The target is the head-tail adaptor protein from Ahrensia.

Target sequence: MMKPLYLDAGAFRDLLSMEQNDQIEDGYGGYVDDWSPVSQNWARIVPARADFSVRAEVNEANYTHIIDLRQPVAADVSMRFVAGGDTRHFTILAVYDPDETGRYLRCICRKEGESA

Starting minibinder sequence: PSPKDIAFEKAQKIKDSESVSKEELRDALIALIDYVDELDKEGASFENIQPNLTAENLKAMIQKEVDILDEIKSEEELQEDIQIFLLLYELLQQ

Modelled complex:
């Protein structure tokens, strides 16, 4: 049995918009992105560090941030986060339940315009 | 008392308390939903919290915190929800 993860109560202080991509035909046989909000979620945002537990779960990806959400939330790698009050976007690279308790969803993210 | 007045009273009681029960937090969160609804009917915008945030989305976000209460088993989990309530209340005062 995995030990439950207890995060600092004040850590979930960022409001993020989760968006999905409803690709739209461009009239020329291709597609353009059409991002729309699905939900707003309080999030714990932690910049990436050299951390053995996270690196073991992310395959050499250029992640920049760990974004933890409180469940229920249906996040997946096809979605992104947008920070409230600015245009910064976080691409979701991987999603998993970090302690398998159903309380949290951990998203391994890359902030657009940055590299790990 | 108005939804705004009720939310204020609940927020002050939670801020002043050394311990907060699930029932007290549930009542406070529901009061916040009612306050958002009142603000929406008065034509308030929530753009200061997040671009394109609608009252409907904001109420749904608060309802999620209400629904989570039934699944909380520890004081740490309860404190997370308390802090989210307090943060949201302060954002609504701006």
């Amino acid at each position: 049995m995995m030990k439950p993860l207890y995060l600092d109560a004040g850590a979930f202080r960022d409001l993020l918009s989760m968006e999905q991509n409803d690709q739209i035909e461009d009239g020329y046989g291709g597609y353009v992105d059409d991002w729309s909000p699905v939900s707003q979620n309080w999030a714990r945002i932690v910049p990436a560090r050299a951390d053995f537990s996270v690196r073991a779960e992310v395959n050499e990806a250029n992640y920049t941030h760990i974004i933890d959400l409180r469940q229920p939330v249906a996040a997946d790698v096809s979605m992104r986060f947008v920070a409230g009050g600015d245009t910064r976007h976080f691409t979701i690279l991987a999603v998993y339940d970090p302690d398998e308790t159903g309380r949290y969803l951990r998203c391994i993210c890359r902030k657009e315009g940055e590299s790990a | 008392p108005s939804p705004k007045d009720i939310a204020f009273e609940k927020a002050q009681k939670i801020k002043d308390s050394e311990s907060v029960s699930k029932e007290e937090l549930r009542d406070a969160l529901i009061a916040l939903i009612d306050y958002v609804d009142e603000l929406d009917k008065e034509g308030a915008s929530f753009e200061n919290i997040q671009p394109n945030l609608t009252a409907e989305n904001l109420k749904a976000m608060i309802q999620k915190e209400v629904d989570i209460l039934d699944e909380i088993k520890s004081e740490e989990e309860l404190q997370e929800d308390i802090q989210i309530f307090l943060l949201l209340y302060e954002l609504l005062q701006q």

All structures and binding outcomes here are computed predictions, with no experimental measurements behind them.

## Trial 1: K64G/E80A/I84L

K64G/E80A/I84L is predicted to impair binding relative to the starting design, which remains the running best. Originally, binder K64 hydrogen-bonds to the backbone of target P72, binder E80 forms a salt bridge with target R70 and a hydrogen bond with target Y104, and binder I84 rests against target W42 and R70. Glycine and alanine cannot make those polar side-chain interactions, which may explain the loss, but the variant has no reliable placement on the target.

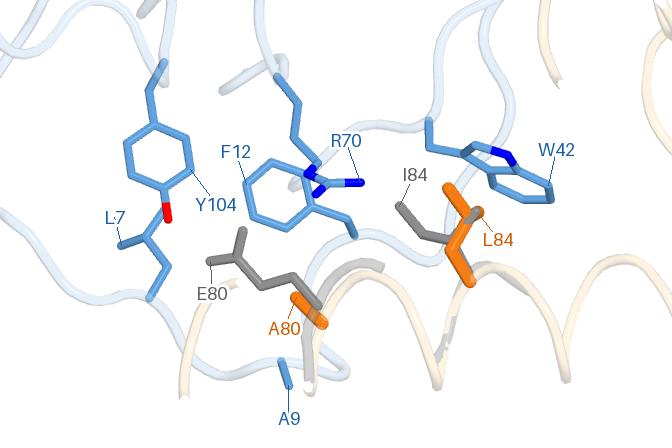
E80A/I84L overlaid on the earlier pose, with old side chains in gray, new ones in orange and target residues, including W42, R70 and Y104, in blue. The close-ups each come from a single predicted structure, whose polar contacts are dashed; the discussion ignores those that don't recur across predictions.

## Trial 2: Q50L/I84F/L87K

The combination Q50L/I84F/L87K is predicted to impair binding. Leucine cannot reproduce the side-chain hydrogen bond from binder Q50 to the backbone of target L15. Binder L87 lies against target R13 and W42, where lysine would bring a positive charge close to an arginine. These are only possible causes, since the new binding geometry is uncertain.

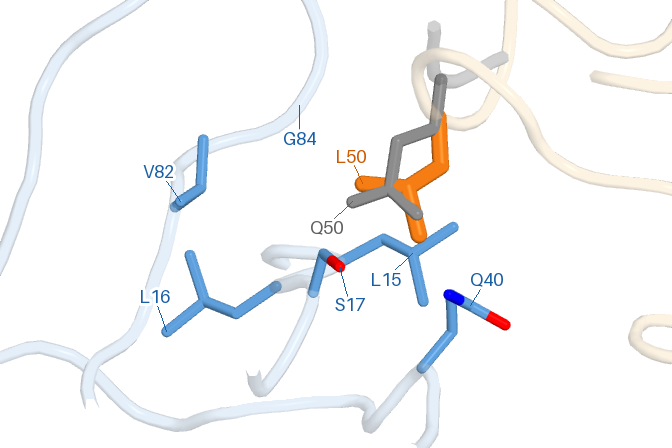
Q50L overlaid on the earlier pose, near target L15, S17 and Q40.

## Trial 3: Q50G/E77D/L87D

Introducing Q50G/E77D/L87D is predicted to impair binding. The binder loses the glutamine that reached target L15, shortens the acid beside target R103, and gives up a leucine against target W42. No trustworthy complex emerges, but a charged aspartate is plausibly a poor cover for a tryptophan ring.

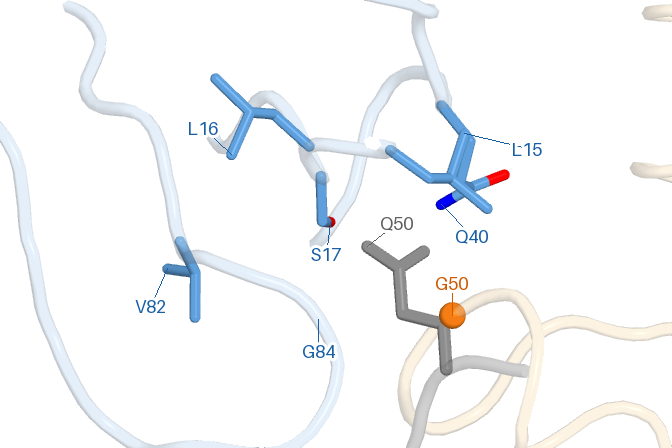
Q50G overlaid on the earlier pose, near target L15, L16 and S17.

## Trial 4: I49P/N52P/K73E

I49P/N52P/K73E is predicted to improve binding greatly and becomes the running best. Of these binder loop residues, only I49 grazed the target, at L15, and none of the replacements makes a lasting contact. Binder P51 also loses its contact with target G84.

Direct contacts at the mutated sites therefore do not explain the gain. Proline restricts backbone motion and may hold the loop in a useful shape, while K73E makes the binder more negative opposite an arginine-bearing site. Their contributions cannot be separated, and all three are carried forward.

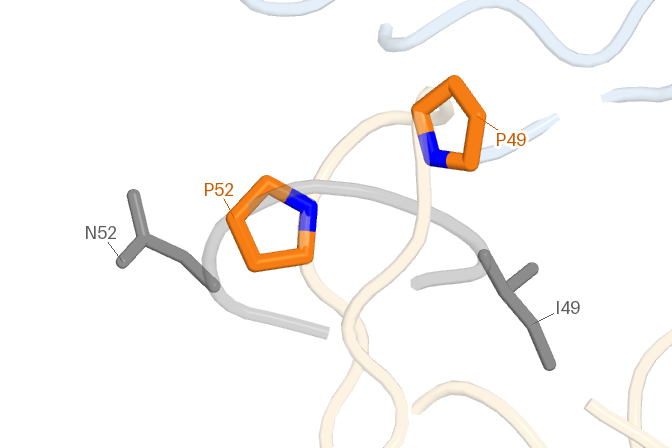
I49P/N52P, with the old binder overlaid on the new pose and no target residue near enough to draw.

## Trial 5: P49V/K64R/E80D

Against the new running best, P49V/K64R/E80D is predicted to impair binding sharply. Binder V49 stays clear of the target. Binder R64 keeps the lysine's hydrogen bonds to the backbone of target R70 and P72 but loses its packing against P72. Binder D80 still hydrogen-bonds to target Y104, yet no longer packs against it or forms the salt bridge with target R70. Preserving a charge does not guarantee preserving its contacts.

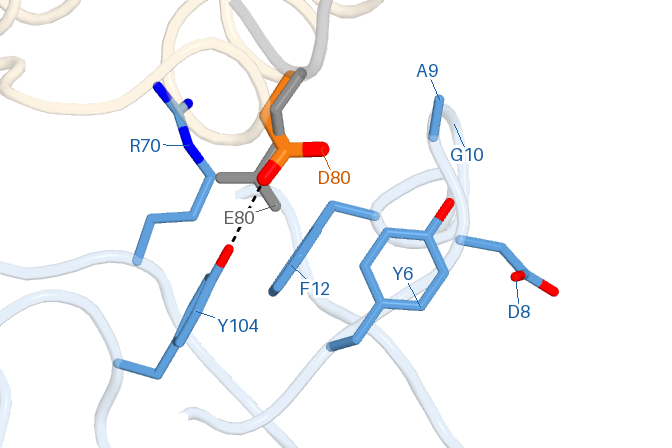
E80D beside target F12, R70 and Y104.

## Trial 6: E77W/L87Y/L88Y

E77W/L87Y/L88Y is predicted to impair binding severely. In the running best, binder E77 forms a salt bridge with target R103, and both leucines lie against target W42. The aromatic replacements remove that charge and add bulk along helix 4. Crowding is possible, although the variant cannot be positioned well enough to tell.

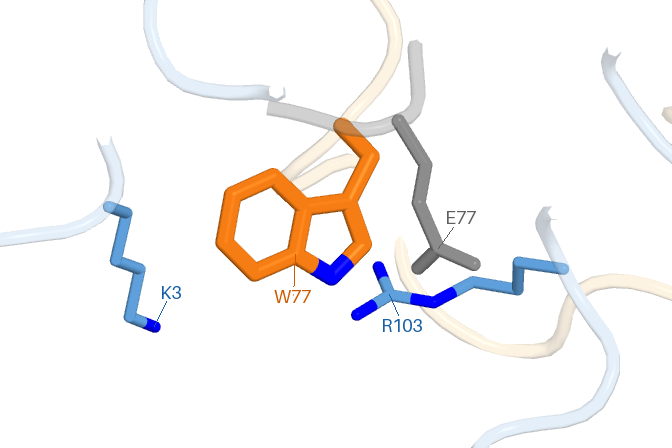
E77W overlaid on the earlier pose, with target K3 and R103.

## Trial 7: K64R/Q79L/I84V

Together, K64R/Q79L/I84V are predicted to impair binding greatly. Binder K64 bonded to the target backbone, while binder Q79 only brushed target A9. Binder I84 sat against target W42, and valine, one carbon smaller, may fill that space less well. The variant's own contacts are unresolved.

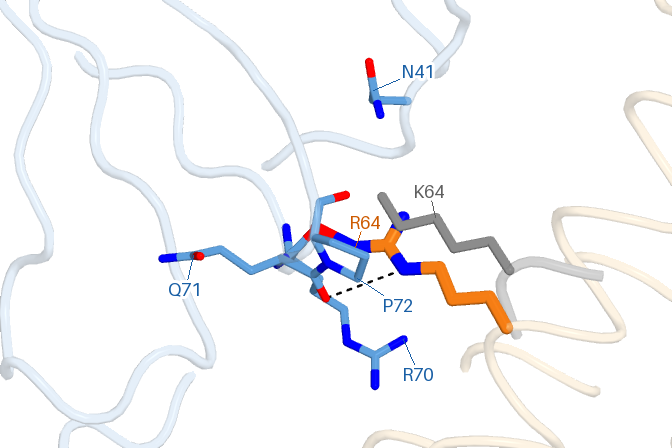
K64R beside target N41, R70, Q71 and P72.

## Trial 8: P49F/I84Q

The pair P49F/I84Q is predicted to impair binding strongly. The binder adopts a different pose, with F49 against target L15 and W42, where the proline had no stable contact. Binder residue 84 leaves target W42 and, as glutamine, hydrogen-bonds to the backbone of target R13 and L15. The new contacts apparently do not compensate for the arrangement they replace.

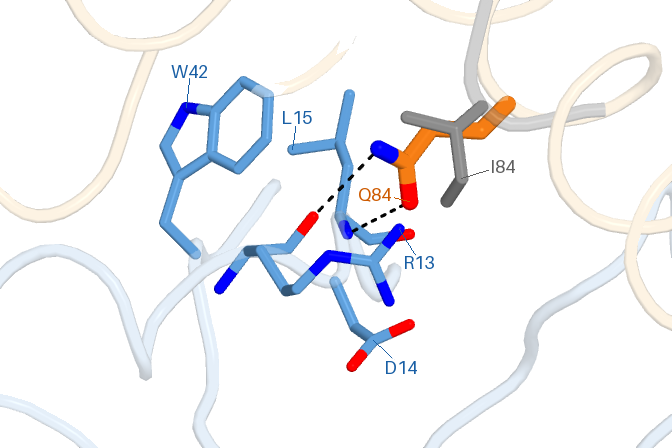
I84Q with the old binder overlaid on the new pose, near target R13, D14, L15 and W42.

## Trial 9: P51Q/E80D/Q83L

P51Q/E80D/Q83L is predicted to impair binding by a wide margin. Binder P51 had contacted target S17, and binder Q83 had contacted target A9 and G10. Aspartate at binder position 80 may again miss the salt bridge with target R70, but without a dependable pose, no single mutation can be blamed.

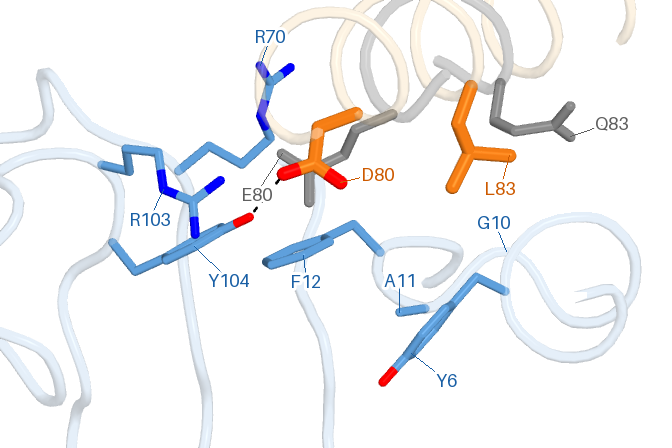
E80D/Q83L near target G10, F12, R70 and Y104.

## Trial 10: E23Q/E47K/L69A

Making E23Q/E47K/L69A is predicted to impair binding greatly. None of these binder positions holds a steady target contact before or after, so the contacts offer no explanation. L69A might weaken the packing that supports helix 3, and the other mutations make the binder less negative, which could matter at a distance.

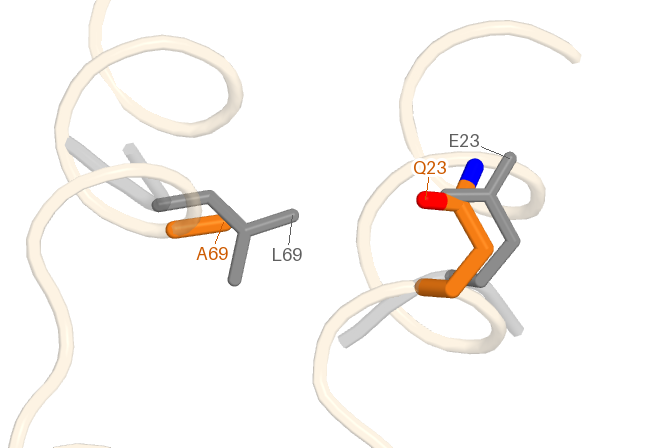
E23Q/L69A, with no target residue near enough to draw.

## Trial 11: K64G/L69M/E77D

K64G/L69M/E77D is predicted to impair binding severely. Glycine removes the binder side chain that bonded to the backbone of target R70 and P72, and it also tends to destabilize helices. Binder L69 had no lasting target contact, while E77D shortens the salt-bridge partner of target R103. The modelled complex is too uncertain to distinguish these effects.

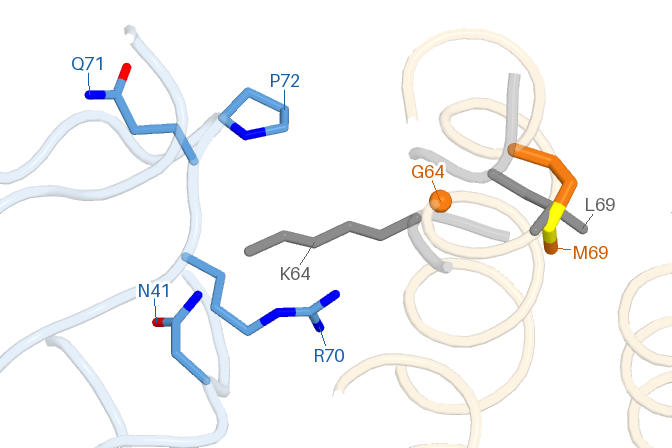
K64G/L69M overlaid on the earlier pose, near target R70, Q71 and P72.

## Trial 12: M61V/E80S

The double mutation M61V/E80S is predicted to impair binding sharply. Binder M61 reached target L15 and W42, and binder E80 engaged target F12, R70 and Y104. Both replacements are shorter, and valine is less suited to a helix than methionine. Lost packing is a reasonable guess, though no convincing pose supports it.

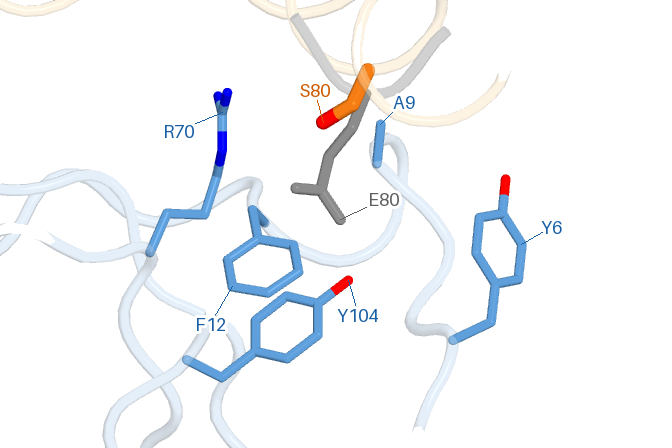
E80S beside target F12, R70 and Y104.

## Trial 13: P51H/L87E

P51H/L87E is predicted to impair binding strongly. Histidine replaces the compact binder proline beside target S17, and glutamate replaces the binder leucine against target R13 and W42. An acid near an arginine can look attractive, but this patch may need nonpolar contact more than charge pairing. Where the variant sits remains unclear.

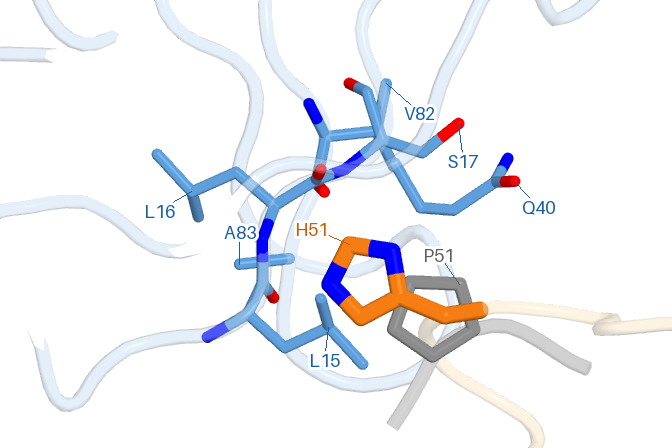
P51H overlaid on the earlier pose, near target L15, S17 and Q40.

## Trial 14: E80T/L91I

E80T/L91I is predicted to leave binding about the same, and the running best is retained. Binder T80 gives up the salt bridge with target R70 and the hydrogen bond to target Y104. It still lies against target F12 and R70, however, and adds packing and a hydrogen bond to the backbone at target A9. Binder I91 keeps the contact with target W42.

Elsewhere, binder I68 gains contact with target R70, while binder E77 loses target R103. The salt bridge from position 80 thus appears dispensable when other contacts compensate.

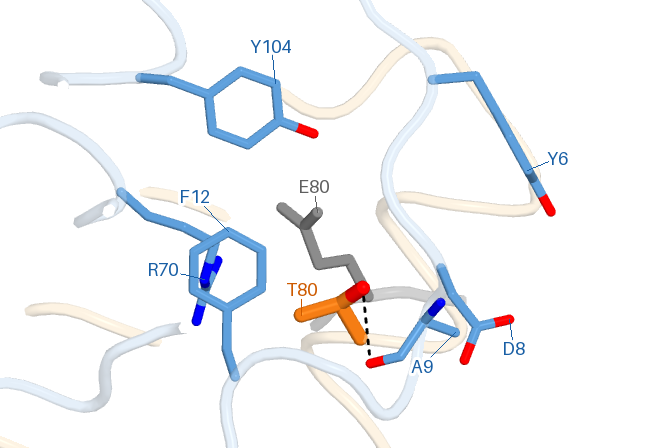
E80T beside target A9, F12, R70 and Y104.

## Trial 15: E65D/Q79N/L87I

The set E65D/Q79N/L87I is predicted to impair binding greatly. E65D shortens a salt-bridge partner of target R70, Q79N alters a marginal contact with target A9, and L87I changes the branching against target R13 and W42. Each keeps its chemical class, suggesting that reach or shape matters, although the new contacts cannot be assigned reliably.

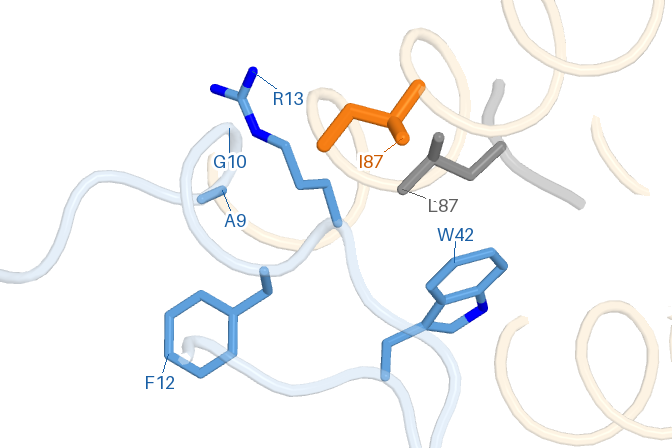
L87I beside target F12, R13 and W42.

## Trial 16: I33M/P51V

I33M/P51V is predicted to improve binding, and both mutations enter the running best. Where binder P51 touched only target S17, valine fits against target L15, L16, S17 and Q40. Binder P49 and Q50 gain backbone-to-backbone hydrogen bonds with target G85, and binder L91 picks up contact with target L15 as binder M61 loses it.

A small branched side chain and a freer backbone plausibly let the loop settle against the target. Binder position 33 makes no steady target contact in either form, but an indirect contribution cannot be excluded.

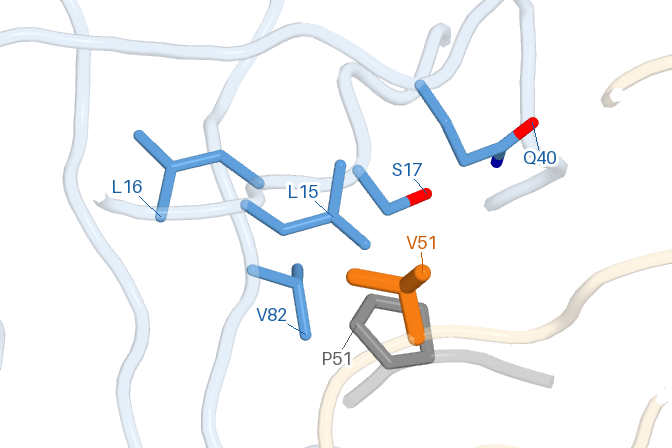
P51V beside target L15, L16, S17 and Q40.

## Trial 17: E65R/E80P

On this updated background, E65R/E80P is predicted to impair binding severely. Binder R65 hydrogen-bonds to the backbone of target Q71, but puts a positive charge beside target R70 where there was a salt bridge. Binder P80 still touches R70 while losing its own salt bridge and the contacts with target F12 and Y104. Charge repulsion and a proline within helix 4 are both likely costs.

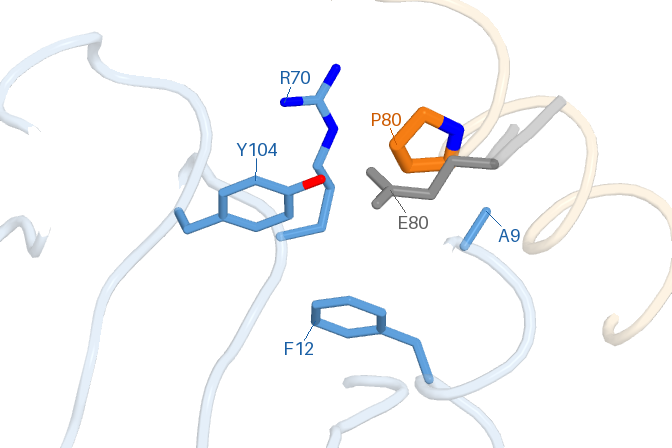
E80P beside target A9, F12, R70 and Y104.

## Trial 18: K64R/L87I/L88A

K64R/L87I/L88A is predicted to impair binding. Binder R64 loses the hydrogen bonds to the backbone of target R70 and P72 and only skims the surface. Binder I87 retains target R13 and W42, and binder position 88 remains marginal to W42. Elsewhere, binder V51 loses packing with target S17, as does binder E80 with target F12 and R70, suggesting a looser fit beyond the mutated sites.

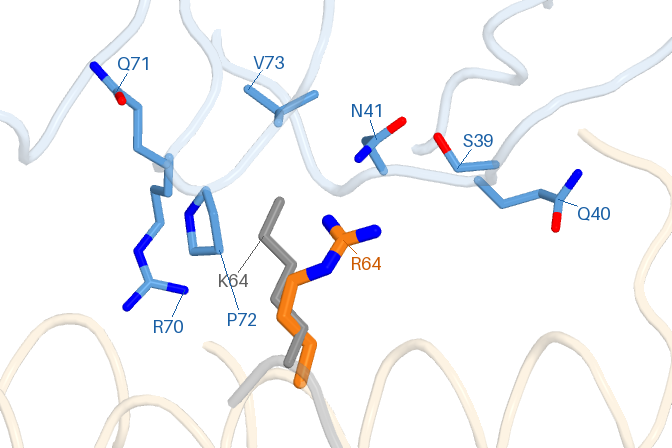
K64R near target Q40, N41, R70 and P72.

## The resulting design

The overall best is the design from trial 16. It carries I33M/I49P/P51V/N52P/K73E, a combination predicted to improve binding greatly over the start, and its interface is modelled with confidence.

Final sequence: PSPKDIAFEKAQKIKDSESVSKEELRDALIALMDYVDELDKEGASFENPQVPLTAENLKAMIQKEVDILDEIESEEELQEDIQIFLLLYELLQQ

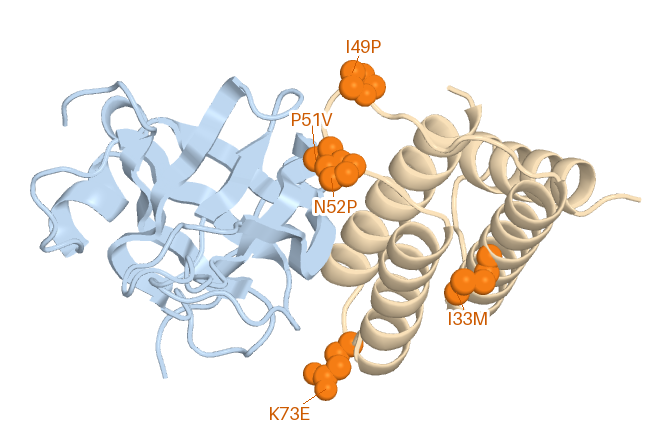
The final complex, with the target in pale blue, the binder in pale orange and side chains that differ from the start as orange spheres.

## What this target wants from a binder

The predictions favor acidic side chains around target R70, supplied by binder E65, E80 and D81. Binder E80 also engages target F12 and Y104, although threonine there is tolerated alongside L91I. Nearby, lysine at binder position 64 donates hydrogen bonds to the target backbone, and every variant with glycine or arginine there fares worse.

Around target W42 and L15, they favor fitted nonpolar side chains: binder M61, I84 and L87 against the tryptophan, and binder L91 against the leucine. In the binder loop, the preferred combination is valine at 51 with prolines at 49 and 52, with the loop backbone hydrogen-bonding to target G84 and G85.

The predictions argue against a positive charge at binder position 65, charged or bulky replacements in the patch facing target W42, and shortening interface glutamates to aspartate. Positions outside the interface also need care, since changes there accompany large shifts in both directions. Because every trial combines mutations, these preferences are inferences from the overall pattern.